# A nanobody on the β-strands of an SRPBCC family protein

The surface covered by this nanobody was a set of β-strands on an SRPBCC family protein from a Chloroflexota bacterium. All structures and binding effects here were computed, not observed.

Target sequence: MRIHALRPLVVDIAAPQALVFEMASATTGTLPGSPPHSAELLERDGDDLIVRYRTPAFVTELVLVERVRLYPPDRIEYEVLDGPLDHVQEFLFFEAVDPHHTRVRYEGVVGSGRALVGTLIARWIAVPAYDRFMRRQLAALKVAAEARAIRTRRFRRPDAA

Starting nanobody: QVQLVESGGGLVQAGGSLRLSCAASGISIRFYALAWYRQDPGKQRALVARIYRSGFARYDDSVKGRFTISRDNAKNTVHLQMNSLKPEDTAVYYCNALNFSTDPEYWGQGTQVTVSS

Computed backbone of the complex, before any changes:
């Protein structure tokens, strides 16, 4: 099996760490902006979850089953148990820069069990696809978390939603 | 024609061990999550253990540490090693194969496990 690093991502979010973590984990570890009913909780044992994700992929549906481990408020770990690639592990790390600012860091790896063909698919298709997807998801998390943080801090403002 | 055939059940004294086997034909189990379920009279089947395509296994709390599920994709078989058996483990055990993408689900006919005091 060959291991390919996913592109690391860092997003600074103007919201408290606990709020950012809660929003990132609120739908079984699914980030905000995912389609409704795209995630189904199959099993729960405290902070150790088994989740099935259904994601539109071109003209078909991509189905993943993942183990999601929550370590509040610092990190979320993802491991693919059933999916199109041999091995996928992903990590979200949450660091409080100060009481109102959180740095979210994304890291991961993807594996291939096939020699040349699987390696090319992982490097040239899977890694770029994960990068594009995760950039979108982290941007959505930032927008949602910052909006909620503003409402919380400015509870009595007349223009609060 | 898809078939799952269980074997290895029987009568054993409390504290003993059994190894259940399930042979699949008509499918390649490498594309399936595999599980063992148990059924008590008048009740619905309950999950005992599941092993995913990755090899990750999850167990019902009542059997953790005593039972081990394993898969052999080359032989197209799944096993349940049952150690430290208790009378409450007495049930009919069923082999199950599930593909999470297309949702076909296949069942065996079951094998009786009886644990005597």
């Amino acid at each position: 099996m060959r291991i390919h690093a996913l592109r690391p991502l860092v997003v600074d979010i103007a919201a408290p760490q606990a709020l950012v973590f809660e929003m990132a984990s609120a739908t079984t570890g699914t980030l905000p902006g995912s389609p409704p009913h795209s995630a189904e909780l199959l099993e729960r044992d405290g902070d150790d979850l088994i989740v099935r994700y259904r994601t539109p992929a071109f003209v078909t549906e991509l189905v993943l089953v993942e183990r999601v481990r929550l370590y509040p408020p610092d990190r979320i770990e993802y491991e693919v148990l059933d999916g199109p690639l041999d091995h996928v592990q992903e990590f979200l790390f949450f660091e409080a820069v100060d009481p109102h600012h959180t740095r979210v860091r994304y890291e991961g790896v993807v594996g291939s069990g096939r020699a040349l063909v699987g390696t090319l698919i992982a490097r040239w298709i899977a890694v770029p696809a994960y990068d594009r997807f995760m950039r979108r998801q982290l941007a959505a998390l930032k927008v949602a978390a910052e909006a909620r943080a503003i409402r919380t801090r400015r509870f009595r403002r007349p223009d609060a939603a | 024609q898809v078939q799952l055939v269980e074997s290895g059940g029987g009568l054993v004294q409390a504290g003993g061990s059994l190894r259940l086997s399930c042979a699949a034909s008509g499918i390649s189990i490498r594309f399936y999550a595999l599980a063992w379920y148990r059924q008590d009279p008048g009740k619905q089947r309950a999950l005992v253990a599941r092993i995913y395509r990755s090899g990750f296994a999850r167990y019902d709390d009542s059997v953790k540490g005593r039972f081990t599920i394993s898969r052999d994709n080359a032989k197209n078989t799944v096993h349940l090693q049952m150690n430290s058996l208790k009378p409450e483990d007495t049930a009919v055990y069923y082999c199950n194969a599930l593909n999470f993408s297309t949702d076909p689900e296949y069942w065996g006919q079951g094998t009786q496990v009886t644990v005597s005091s």

Numbering runs sequentially along each chain, without an antibody scheme. The target presented hydrophobic L42, I50, V63, V65 and L81 among acidic E43, D45, D48 and D82 and basic R52, R54 and R67. The binder met them mainly through CDR2 and CDR3. Each design edited the baseline, the best binder up to that point.

## Design 1: F100Y + P104A

Against the target, F100Y + P104A made for a better predicted binder. In CDR3, Y100 kept the phenylalanine's packing on target L42, R52 and V65 and its backbone hydrogen bond to R52. Position 104 made no lasting contact either way, and binder R58 stopped packing on target E43. These contacts did not explain the gain, and neither edit could be credited alone. Both entered the baseline.

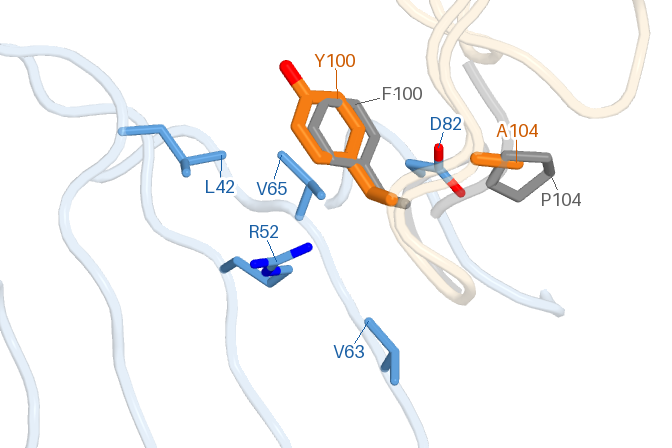
F100Y + P104A with target L42, R52 and V65, showing old side chains in gray, new ones in orange and target residues in blue. Each close-up shows one of several predicted models, with close polar atoms joined by dashes; some don't hold up in repeat predictions, and the text doesn't count them.

## Design 2: Y100R

For Y100R, the model expected binding to fall sharply. Arginine kept the backbone hydrogen bond and the contact with target V65, but no longer packed on L42 or R52. Binder Y52 also left target I50, and binder R53 traded its salt bridge with target D82 for a backbone hydrogen bond. A flexible cation was probably a poor substitute for a ring beside the target's own arginine.

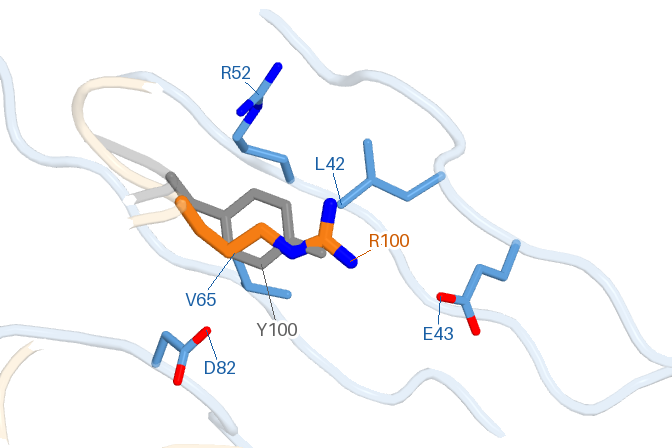
Y100R with target L42, R52 and V65.

## Design 3: Y52D

Y52D was predicted to render the binder far less potent than the baseline. This CDR2 tyrosine had covered target I50, V65 and L81 while hydrogen-bonding to E43. With aspartate, no reliable pose emerged. A short acid would be expected to leave the hydrophobic patch uncovered and repel E43.

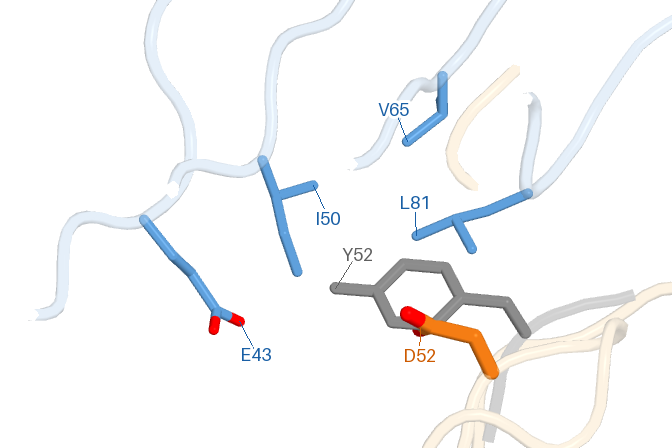
Y52D with target E43, I50, V65 and L81.

## Design 4: R53K

R53K made for an essentially unchanged binder in the prediction. Like arginine, lysine at this CDR2 position lay against target D82 and formed a salt bridge, suggesting that either long cation served. The baseline kept R53.

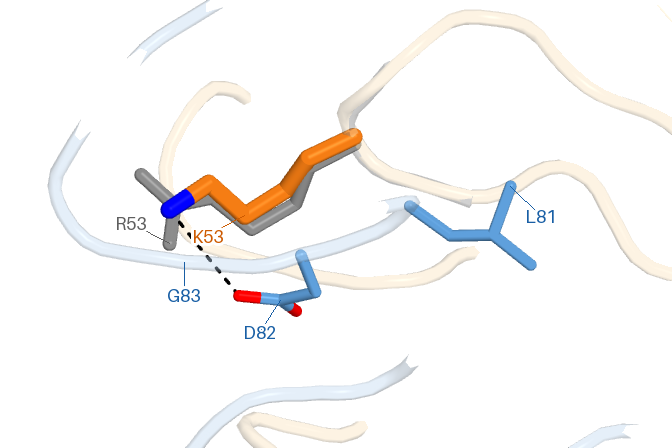
R53K with target L81, D82 and G83.

## Design 5: R50E + Y52K

With R50E + Y52K, the model expected binding to drop steeply. Binder R50, in CDR2, had formed a salt bridge with target E43, and the variant could not be placed with confidence. Glutamate would face a like charge and lysine lacked the tyrosine's ring, so either edit could have been responsible.

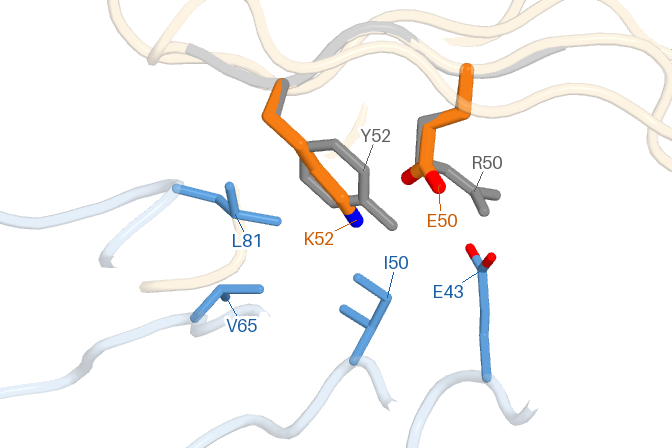
R50E + Y52K laid onto the baseline pose, with target E43, I50, V65 and L81.

## Design 6: S54F + F56D

S54F + F56D was predicted to leave the binder less potent. In CDR2, F54 kept the serine's backbone hydrogen bond with target L81 and extended its packing to V80, D82, G83, L85 and D86. D56 still touched L81 and replaced ring packing on target R67 with a salt bridge, but sat near acidic E79. Binder R58 also came close to R67. Like charges and the lost ring may have outweighed the added contacts.

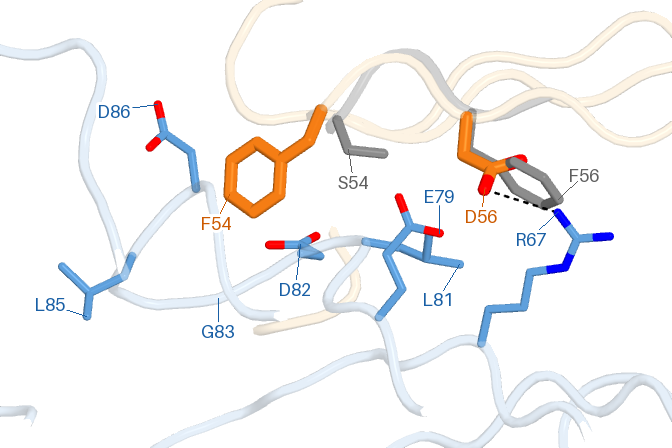
S54F + F56D with target R67, E79, L81 and D82.

## Design 7: S101V + D103L

Against the target, S101V + D103L made for a much worse predicted binder. In CDR3, valine packed on target V63, which serine had only grazed. Leucine, however, gave up the aspartate's salt bridge with target R52 and scarcely reached that residue. The lost charge pair was a plausible cause, although valine may also have contributed.

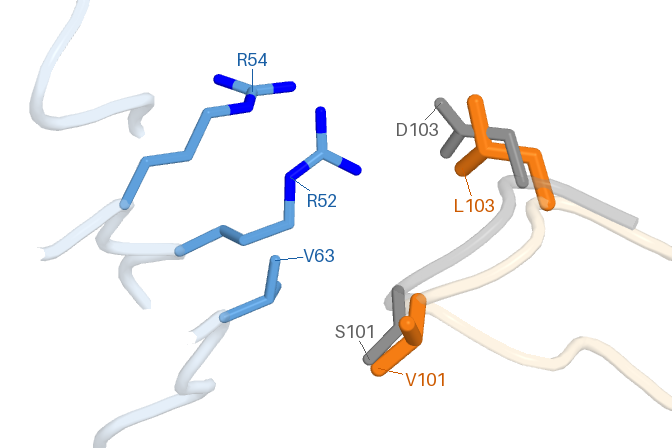
S101V + D103L with target R52, R54 and V63.

## Design 8: Y100V

For Y100V, the model expected a large fall in binding. Valine touched target V65 and D82 but lost L42 and R52, including the backbone hydrogen bond. Binder R50 and Y52 lost their bonds to target E43, and framework K64 its salt bridge with target D45. The larger ring had apparently helped to seat the whole interface.

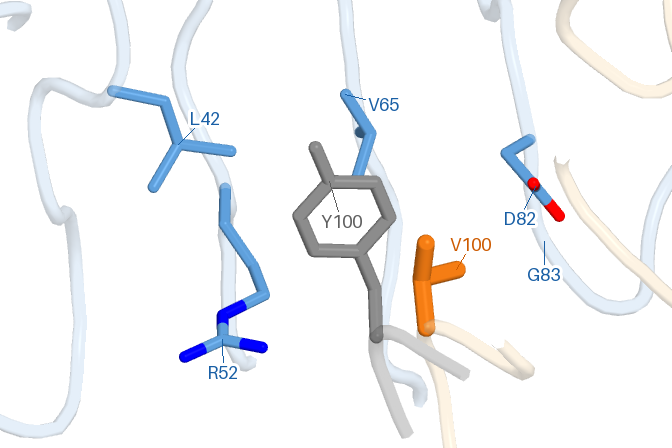
Y100V with target L42, R52, V65 and D82.

## Design 9: Y52N

Y52N was predicted to render the binder much less potent, and no dependable pose was found. Because asparagine is neutral, charge repulsion alone seemed unlikely to explain the aspartate result. Both residues lacked the tyrosine's reach and its broad face for target I50, V65 and L81.

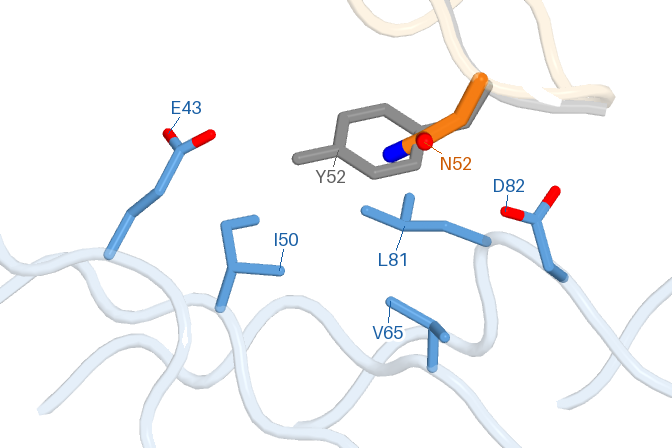
Y52N with target E43, I50, V65 and L81.

## Design 10: F56L + R58N

F56L + R58N made for a far worse binder in the prediction. Leucine retained the phenylalanine's partners, target R67 and L81. At CDR2 position 58, asparagine reduced the salt bridge with target E43 to a hydrogen bond and lost the packing on I50. Arginine's charge and length probably mattered, though leucine may also have fitted less well than a ring.

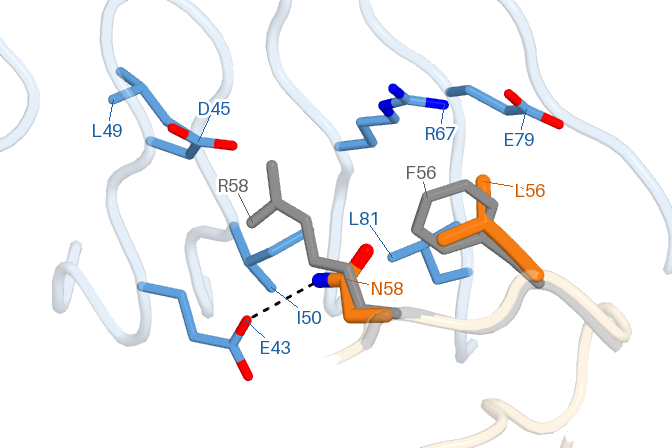
F56L + R58N with target E43, I50, R67 and L81.

## Design 11: R50Y + F56E

With R50Y + F56E, the model expected binding to decline severely and gave no trustworthy pose. The pair removed the cation facing target E43 and the ring resting on target R67 and L81. Their separate costs could not be told apart.

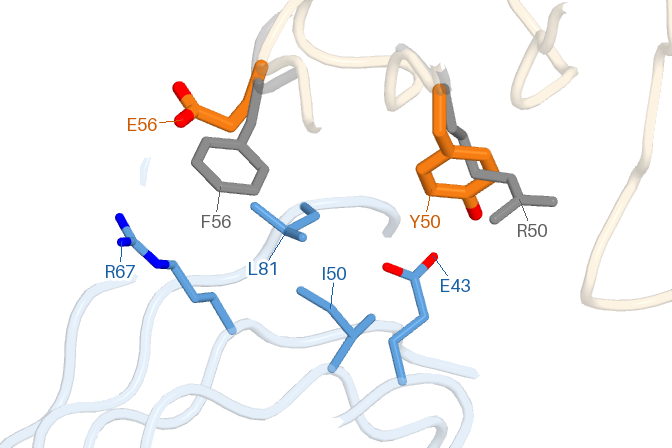
R50Y + F56E laid onto the baseline pose, with target E43, I50, R67 and L81.

## Design 12: S101K

S101K was predicted to render the binder more potent. Where serine had only brushed target R54 and V63, lysine packed on V63. Its methylene chain could lie on a hydrophobic residue while its charged tip stayed solvated, which may have suited this spot. K101 joined the baseline.

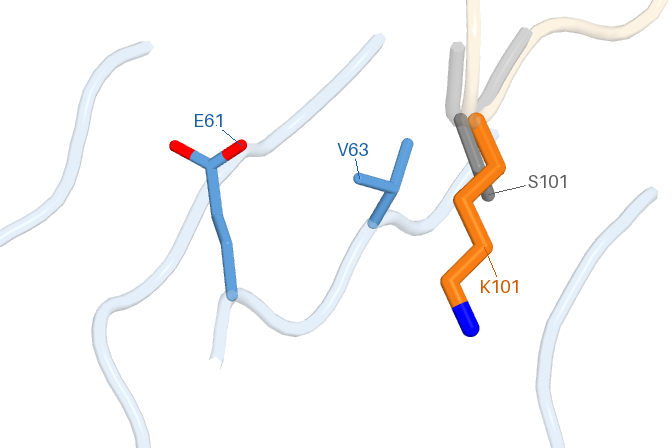
S101K with target E61 and V63.

## Design 13: K101I

Against the target, K101I made for a much poorer predicted binder. Isoleucine packed on target V63 as lysine had, so the contacts did not explain the loss. Lysine's charge or flexibility may have mattered. Target E61 lay nearby, but no salt bridge to it appeared.

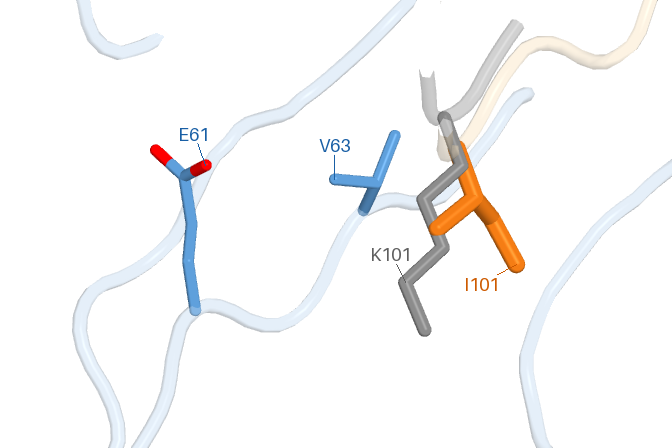
K101I with target E61 and V63.

## Design 14: Y52L + Y100F

For Y52L + Y100F, the model expected binding to fall heavily, and the pose was left uncertain. Phenylalanine at 100 had been compatible with the starting complex, so suspicion fell mainly on L52. Although hydrophobic, leucine offered neither a ring for the patch nor a hydroxyl for target E43.

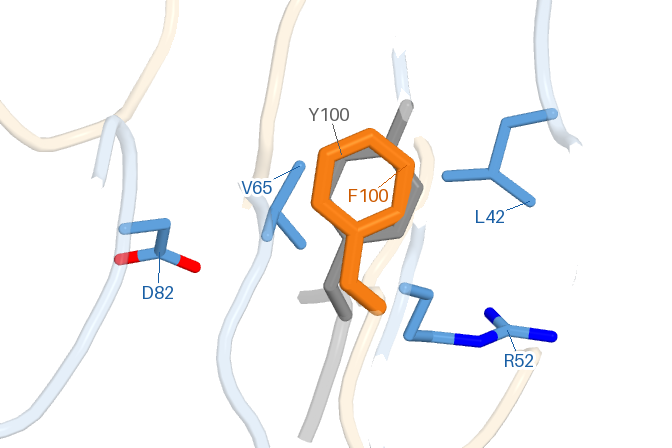
The Y100F edit with target L42, R52 and V65.

## Design 15: R50P + Y52G

R50P + Y52G was predicted to leave the binder far less potent, with no credible pose. The edits stripped away two side chains bonded to target E43, along with the tyrosine's hydrophobic cover. Proline and glycine may also have disturbed the CDR2 backbone.

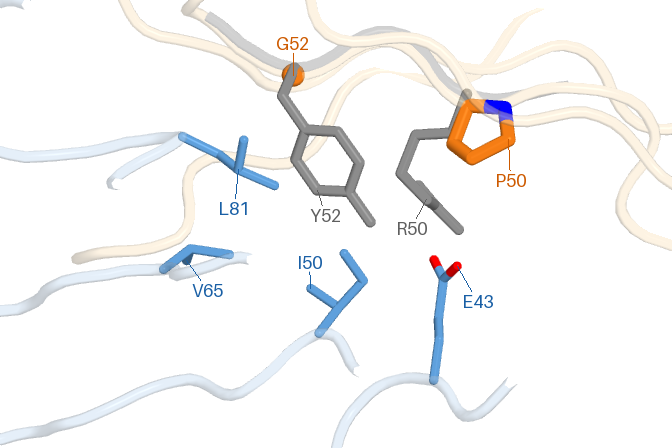
R50P + Y52G laid onto the baseline pose, with target E43, I50, V65 and L81.

## Design 16: Y100Q + D103W

Y100Q + D103W made for a far worse predicted binder that could not be positioned reliably. Both original residues had engaged target R52, Y100 through packing and a backbone hydrogen bond, and D103 through a salt bridge, with another to target R54. Glutamine lacked the ring and tryptophan the charge, so both plausibly contributed.

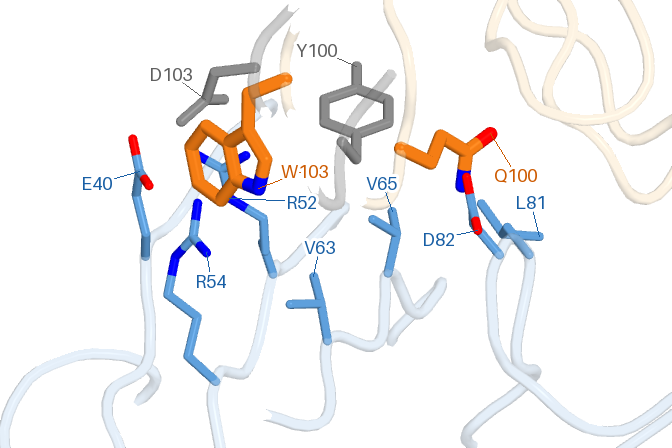
Y100Q + D103W laid onto the baseline pose, with target R52, R54 and V65.

## Design 17: F56T + K101L

With F56T + K101L, the model expected a steep drop in binding. Threonine kept target L81 and hydrogen-bonded to E79, but lost the packing on R67. Binder R58 gained a salt bridge with target D48 while approaching the like charge of R67. Leucine still packed on target V63. Losing either the ring or the lysine could have accounted for the decline.

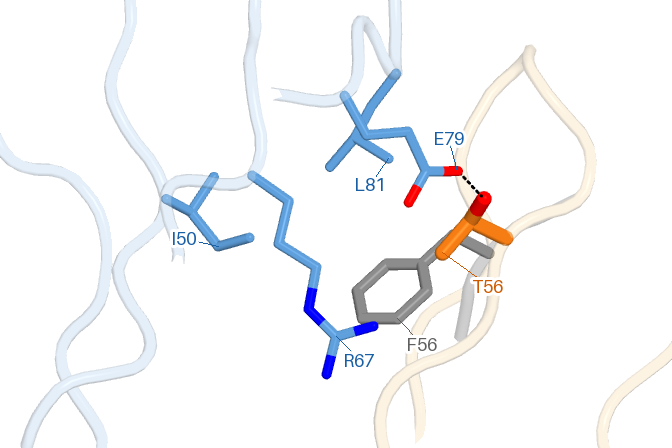
The F56T edit with target R67, E79 and L81.

## What the target wants from a binder

The best design was design 12, carrying F100Y + S101K + P104A. It had a confidently modelled interface and was predicted to bind far better than the starting nanobody.

Final nanobody: QVQLVESGGGLVQAGGSLRLSCAASGISIRFYALAWYRQDPGKQRALVARIYRSGFARYDDSVKGRFTISRDNAKNTVHLQMNSLKPEDTAVYYCNALNYKTDAEYWGQGTQVTVSS

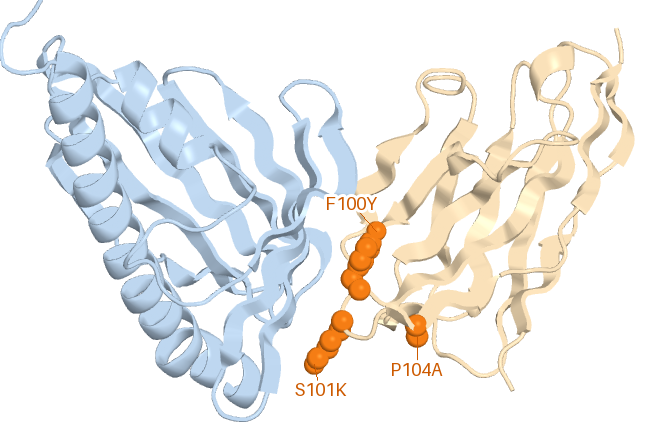
The final complex, with the target in pale blue, the binder in pale orange and side chains differing from the start as orange spheres.

The predictions favored aromatic cover for the target's hydrophobic residues: binder Y52 on I50, V65 and L81, and binder Y100 on L42, V65 and the side chain of R52. Binder F56 on R67 and L81 fitted this pattern, though it was never edited alone.

Around those rings, they favored complementary charges: binder R50 and R58 toward target E43, arginine or lysine at 53 toward target D82, and D103 toward target R52 and R54. The evidence for R50, R58 and D103 came only from paired edits. At 101, over target V63, lysine was preferred to serine or isoleucine.

The changes to avoid, by these predictions, were non-aromatic replacements for the rings, neutralizing or reversing the paired charges, and adding hydrophobic bulk at the expense of a charged side chain.